The binder covers a patch of a UPF0033 domain-containing protein where a loop carrying cysteine and proline meets a helical surface, with hydrophobic side chains flanked by charged ones. It is a 70-residue minibinder that touches this patch with its second and third helices. All structures and binding outcomes here come from computation, not measurement.

Target sequence: MAEANEELDVRGLNCPQPILRLRVGLKKIKPGQVLQVIATDPGSTRDIMTFCEQTDNTLLSSSQEAGNYIFFIQKD

Starting binder: SEEEIERIFDKIEEIIDEILEKAEERGDYRALRQFEESKRRIKKMRREGVSLNELKAILYLVKRFLRKLN

Structure prediction before any mutation:
């Protein structure tokens, strides 16, 4: 797993804010690059999966540690 | 199409306004603050442009959130 090219912190934010900020964060990177997202909303996994599927971005990994949800998303 | 995009934006804003109404009724001030910021970001998105697929994903998410409140 390559390290992220950019990081996005959406801890403390609930639907739909994490997705609205994810959209902006993906604009900061080029196709093939990776954005790391850290969230606390337990619904973020489903929301991020839905967004990636609808927009053809790739969710490379999803993990959970100490109440945080960590995602690595590759821009198509 | 631009007409489809505008129709979806109208629907998203309508849903967010309904969510704000319910949050206010329930005294959920955290939700009020977050959805007011969400509304501002949606209006910025509307001015700047967005892909149809991104917009459809957002519509789905806010619809689901509203159904959970009802």
């Amino acid at each position: 797993m390559a390290e992220a090219n950019e990081e996005l912190d959406v801890r403390g934010l609930n639907c739909p804010q994490p997705i609205l900020r994810l959209r902006v964060g993906l604009k900061k990177i080029k196709p093939g690059q990776v954005l790391q997202v850290i969230a606390t909303d337990p619904g973020s996994t489903r929301d991020i999966m839905t967004f990636c599927e609808q927009t053809d971005n790739t969710l490379l990994s999803s993990s959970q540690e100490a109440g945080n949800y960590i995602f690595f998303i590759q821009k198509d | 199409s631009e007409e489809e995009i505008e129709r979806i934006f109208d629907k998203i804003e309508e849903i967010i306004d309904e969510i704000l109404e319910k949050a206010e009724e329930r005294g959920d001030y955290r939700a009020l603050r977050q959805f007011e910021e969400s509304k501002r970001r949606i209006k910025k998105m509307r001015r700047e442009g967005v892909s149809l697929n991104e917009l459809k994903a957002i519509l789905y998410l806010v619809k689901r959130f509203l159904r959970k409140l009802n």

Each step mutates the parent sequence, the best design so far, and is compared with it.

What does R41Y do in the binder's second helix? It is expected to reduce affinity. Arg41 hydrogen-bonds to target Gln17 and lies against Leu20 and Arg21. Tyrosine removes the like-charge pairing with target Arg21 and hydrogen-bonds to it, but loses the Gln17 bond. A rigid ring may suit this spot poorly.

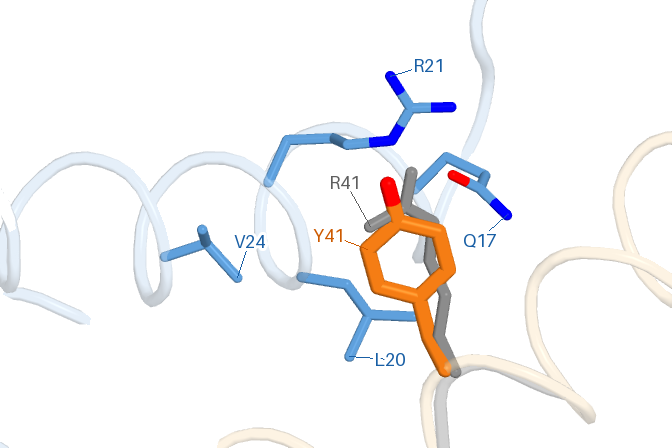
R41Y beside target Gln17, Leu20 and Arg21, with the old side chain gray, the new one orange and target residues blue. The close-ups each come from a single predicted structure, whose polar contacts are dashed; the text counts only contacts that most of the models share.

How does S38N, in the same helix, fare? It ranks far worse. Ser38 rests against target Pro16, whereas the mutant cannot be placed reliably on the target. There may be little room for a larger side chain.

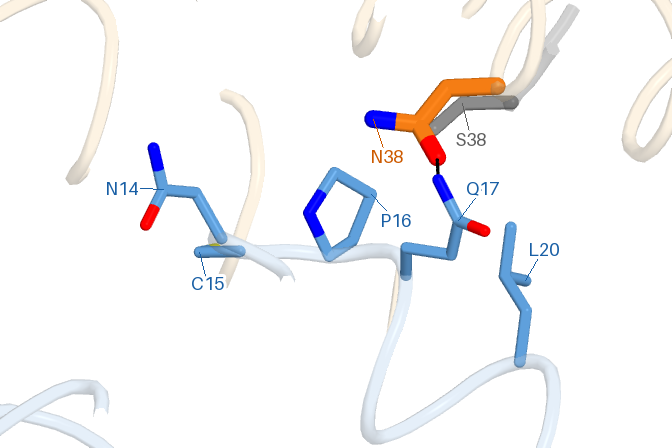
S38N with target Pro16, Gln17 and Leu20.

What follows from A57F in the third helix? Predicted affinity is about unchanged. Ala57 touches target Phe51 and Gln54, and phenylalanine also reaches Ile19, Asp47 and Thr50. Binder Ser38, Tyr60 and Arg64 lose packing, however, which may cancel the gain. The parent sequence stays.

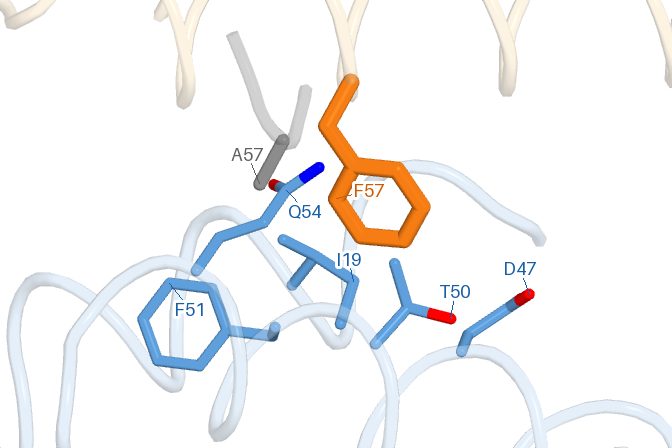
A57F among target Ile19, Asp47, Thr50, Phe51 and Gln54.

Does M45L, in the second helix, matter? It is expected to hurt. Both methionine and leucine lie against target Arg23, and the contacts do not explain the decline.

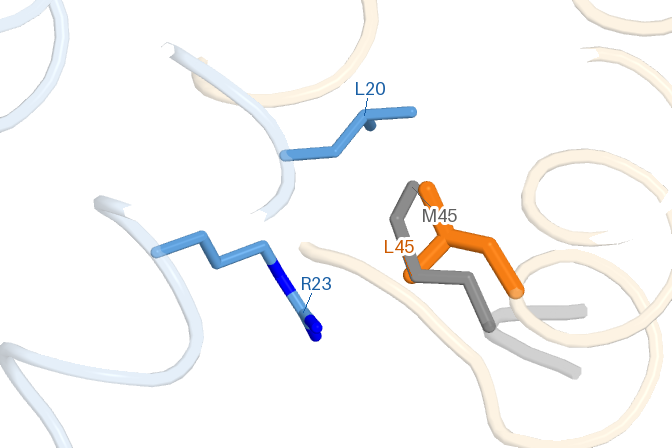
M45L near target Leu20 and Arg23.

What does A57V do? This design is predicted to bind more tightly and becomes the parent sequence. Valine keeps alanine's partners, target Phe51 and Gln54, and may fill the space more snugly without the bulk of phenylalanine. Binder Asn53 gains a hydrogen bond to the target's Gln54 backbone and Leu61 reaches target Pro16, though some packing elsewhere is lost.

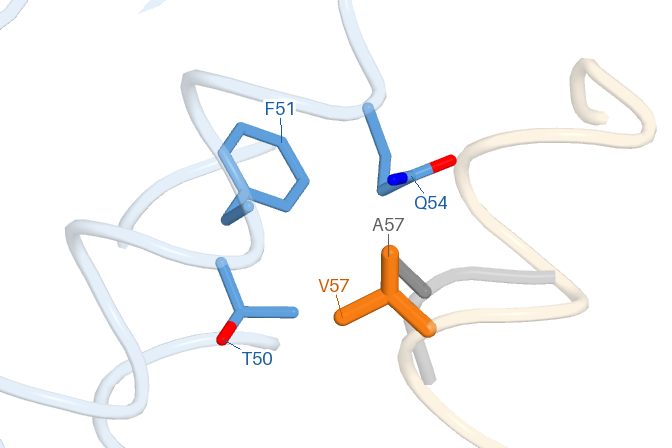
A57V with target Thr50, Phe51 and Gln54.

How does I42M/R64Y/F65W compare? It ranks far worse. Met42 sits more firmly on target Leu20 than isoleucine does, and Trp65 adds target Asn14 to the Cys15 contact. Tyr64, however, gives up arginine's salt bridge to target Asp47 and only grazes Arg46. That loss is a plausible cause, but the mutations are not tested separately.

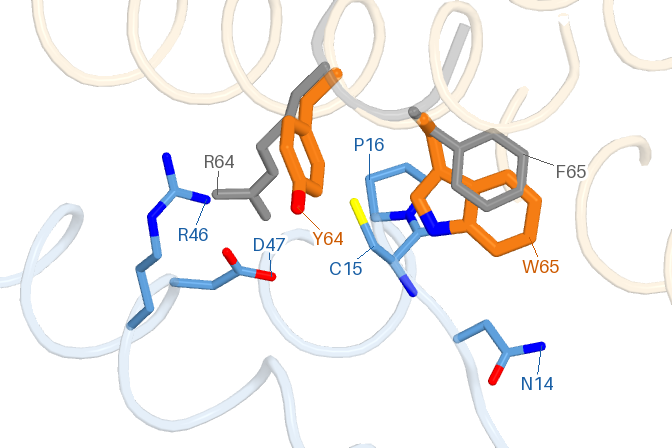
R64Y/F65W near target Asn14, Cys15, Arg46 and Asp47.

What does R41Y do with Val57 present? The mutant is predicted to bind more weakly. Tyrosine lies on target Leu20 and Val24, where arginine meets Leu20 and Arg21. A new salt bridge from binder Glu37 to target Arg21 apparently does not compensate.

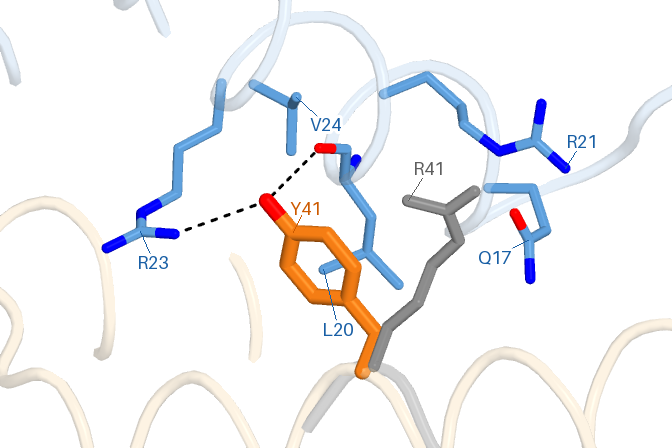
R41Y with target Leu20, Arg21 and Val24.

What is the effect of R41I/I42W/G49D? It is expected to reduce affinity sharply. Ile41 keeps target Arg21 but loses Leu20, and Trp42 finds no stable partner where isoleucine brushes Leu20. In the binder's loop, Asp49 turns glycine's faint contact with target Arg23 into a backbone hydrogen bond. Poorer coverage of Leu20 may contribute, though no single mutation can be blamed.

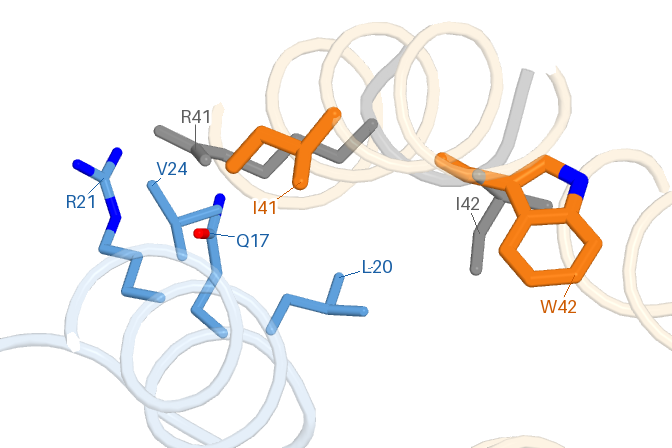
R41I/I42W beside target Gln17, Leu20, Arg21 and Val24.

Where does R30W/S38Y/R41Y, all in the second helix, rank? Far worse, with no dependable model of the complex. In the parent sequence, Arg30 hydrogen-bonds to the target's Gly12 backbone, Ser38 bonds to target Gln17, and Arg41 covers target Leu20 and Arg21. The aromatic replacements may be too bulky for this face.

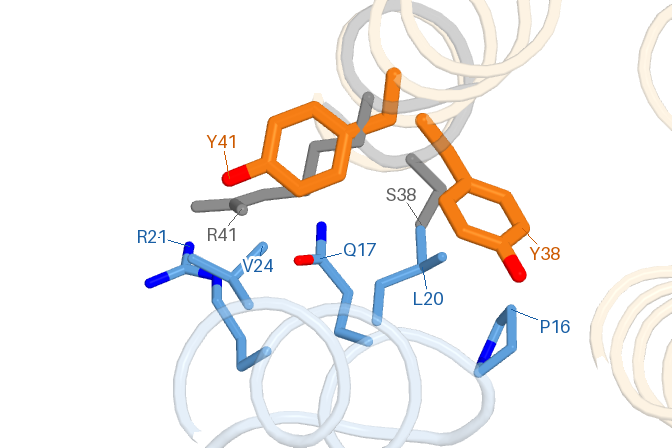
S38Y/R41Y with target Pro16, Gln17, Leu20 and Arg21.

What happens with E54M in the third helix? It is expected to hurt greatly. Glu54 forms a salt bridge with target Arg23 and touches Phe51 and Thr55. Methionine touches Arg23 and Phe51 but cannot pair charges, suggesting that the salt bridge is worth more than a nonpolar contact here.

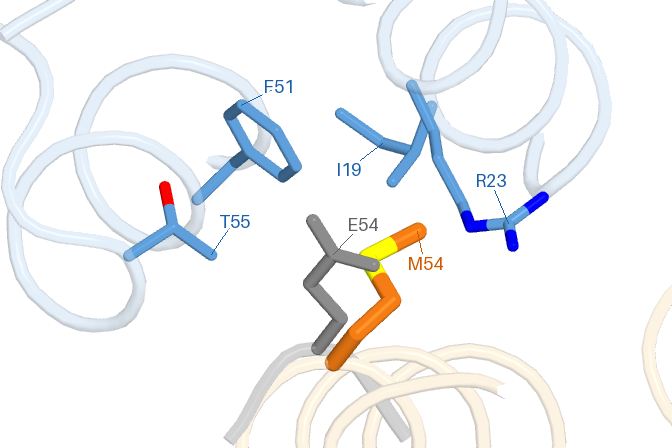
E54M among target Arg23, Phe51 and Thr55.

How does F35Y/E54I/L61Y fare? It ranks far worse, and its placement on the target is uncertain. The mutations remove the salt bridge to target Arg23 and put hydroxyl-bearing rings where Phe35 meets target Pro16 and Leu61 meets target Pro16, Ile19 and Asp47. The previous step makes the loss of Glu54 a likely contributor.

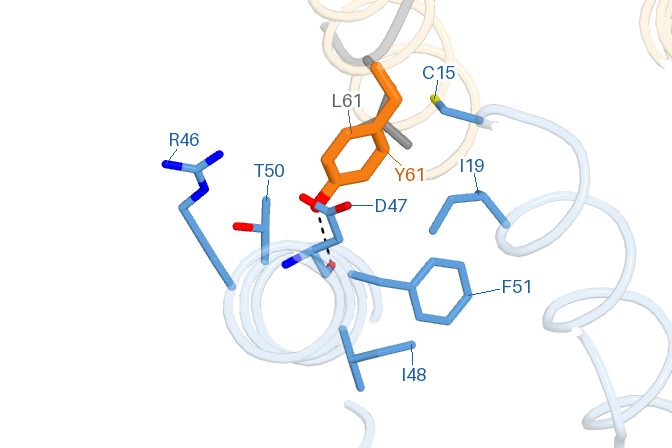
L61Y near target Cys15, Ile19, Asp47 and Thr50.

What comes of Q34E/N53S/V62T? It is predicted to bind more weakly. Glu34 bonds to target Asn14 but lacks glutamine's hydrogen bond to the Gly12 backbone, plausibly because a carboxylate cannot donate one. Ser53 loses the bond to the target's Gln54 backbone, and Thr62 only skims target Pro16, where valine packs. Any of these could matter.

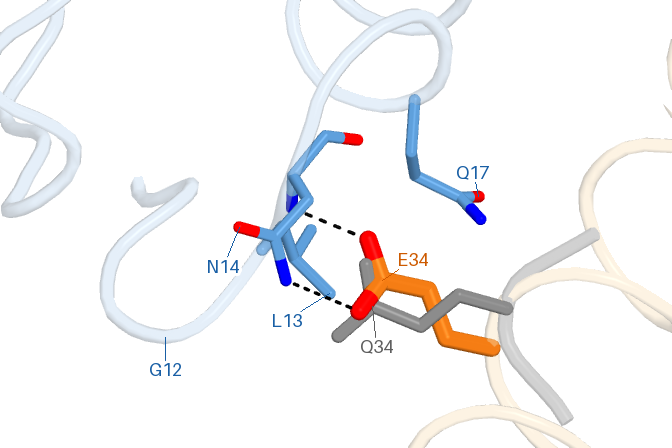
Q34E with target Gly12, Leu13, Asn14 and Gln17.

Does E37D, in the second helix, make a difference? It is expected to enhance affinity and joins Val57 in the parent sequence. Glu37 merely rests against target Gln17, whereas aspartate hydrogen-bonds to it and forms a salt bridge with target Arg21. The shorter side chain seems to position the same charge better.

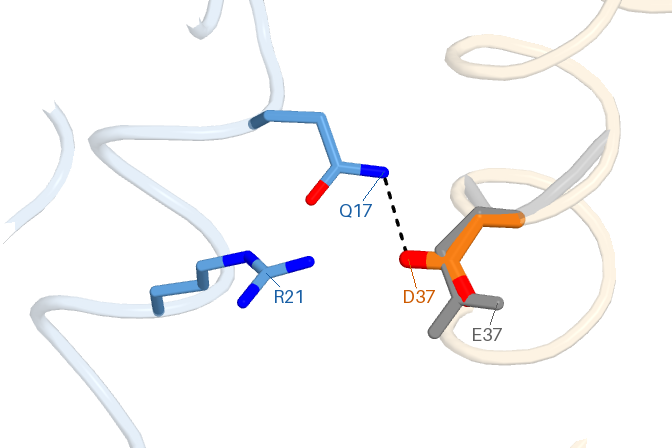
E37D beside target Gln17 and Arg21.

What does R41M do? It ranks about the same and is not kept. Methionine retains target Leu20 while losing both the packing and the like-charge pairing with Arg21. Set beside tyrosine, this suggests that flexibility matters more than charge at binder position 41.

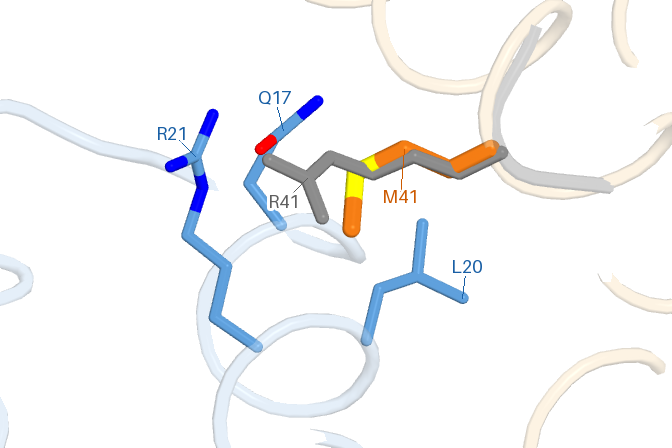
R41M with target Gln17, Leu20 and Arg21.

How does S38D compare? It is predicted to bind far more weakly. Aspartate keeps serine's hydrogen bond to target Gln17 and adds contact with Leu20, but binder Gln34 loses its hold on target Gly12, Leu13 and Gln17. As with asparagine, the extra size may disturb how the helix sits.

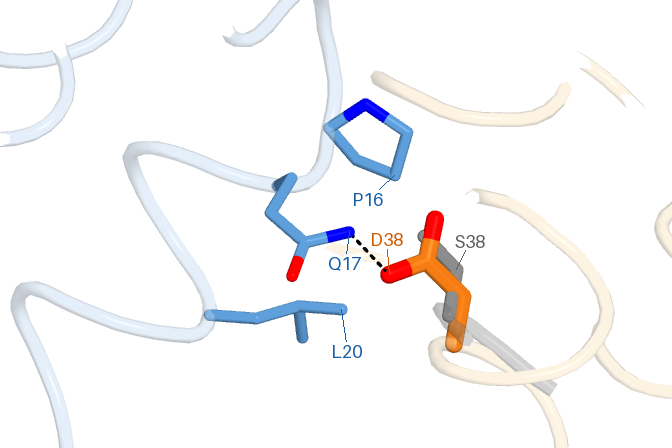
S38D near target Pro16, Gln17 and Leu20.

What follows from E21R/N53R/F65V? The combination is expected to help, and all three mutations enter the parent sequence. Asn53 bonds only to the target's Gln54 backbone, while Arg53 also bonds to the target's Glu53 backbone and forms a salt bridge with Asp56. Val65 touches target Cys15 as phenylalanine does, and binder position 21, in the first helix, has no lasting contact either way. Binder Glu48 also gains a salt bridge to target Lys27, while Lys68 nears the like charge of target Arg46. Arginine's reach at position 53 is a plausible explanation, but its effect is not isolated.

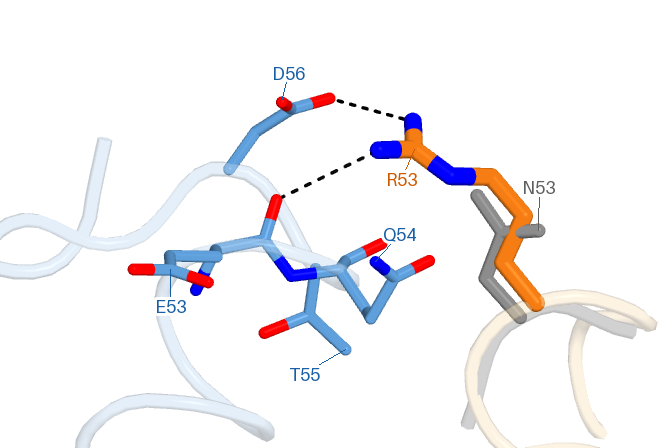
N53R with target Glu53, Gln54 and Asp56.

Where does E14R/S38D/R41M rank? Worse than the parent sequence. Binder position 14 stays off the interface, and Met41 keeps arginine's packing against target Leu20 and Arg21. Asp38 adds contact with target Pro16 and Leu20, but binder Gln34 again loses target Gly12, Leu13 and Gln17. The single mutations point to S38D as the likely cause.

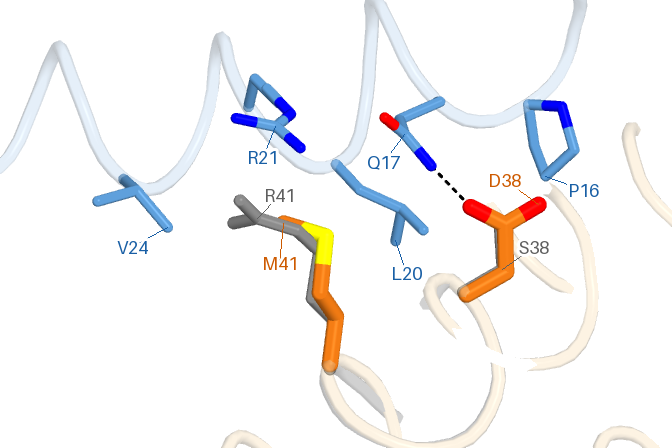
S38D/R41M beside target Pro16, Gln17, Leu20 and Arg21.

What is the effect of D10S/D17K/R41M? Expected affinity hardly moves, so the parent sequence stays. Binder positions 10 and 17, in the first helix, make no stable target contact before or after, and Met41 covers target Leu20 and Arg21 much as arginine does.

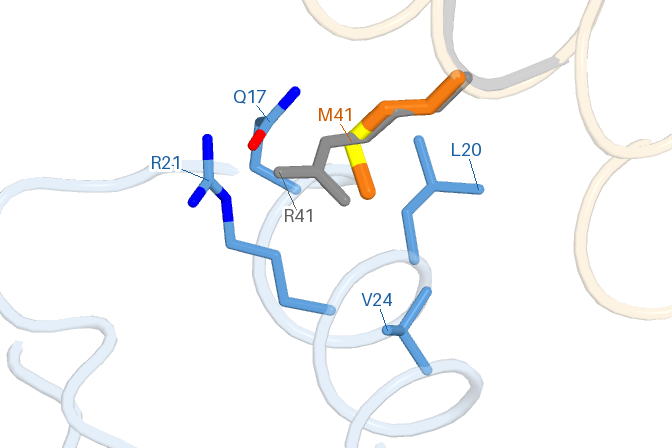
R41M near target Leu20, Arg21 and Val24.

The best design overall carries E21R/E37D/N53R/A57V/F65V and is predicted to bind far more tightly than the start, with a confidently modelled interface.

Final binder: SEEEIERIFDKIEEIIDEILRKAEERGDYRALRQFEDSKRRIKKMRREGVSLRELKVILYLVKRVLRKLN

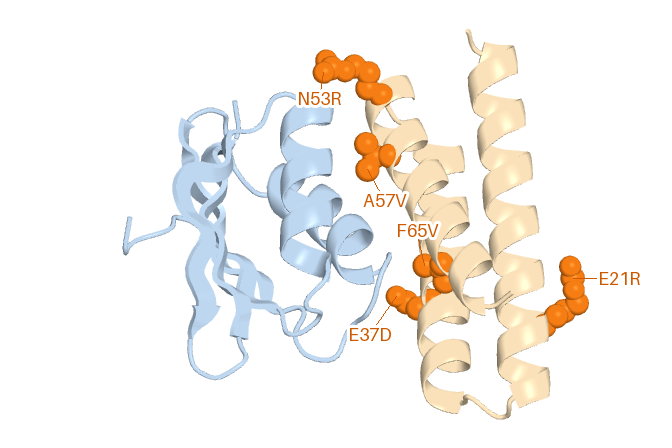
The final complex, with the target pale blue, the binder pale orange and side chains that differ from the start as orange spheres.

Along the binder's second helix, the predictions favor Gln34 bonding to the backbone of the target's loop, a short acid at position 37 for target Gln17 and Arg21, and a small serine at 38. Position 41 does best with a flexible side chain, arginine or methionine, over target Leu20.

Along the third helix, they favor Glu54 paired with target Arg23 and a modest hydrophobic side chain, valine, at 57 against target Phe51. Nonpolar residues at 61, 62 and 65 cover target Cys15 and Pro16, and arginines at 53 and 64 reach target Asp56 and Asp47, though these positions are only tested in combinations.

The predictions disfavor enlarging binder Ser38, removing the charge of Glu54, placing tyrosine at 41 or leucine at 45, and introducing several large aromatic side chains together. Added contacts are a poor guide when they come at the cost of existing hydrogen bonds or salt bridges.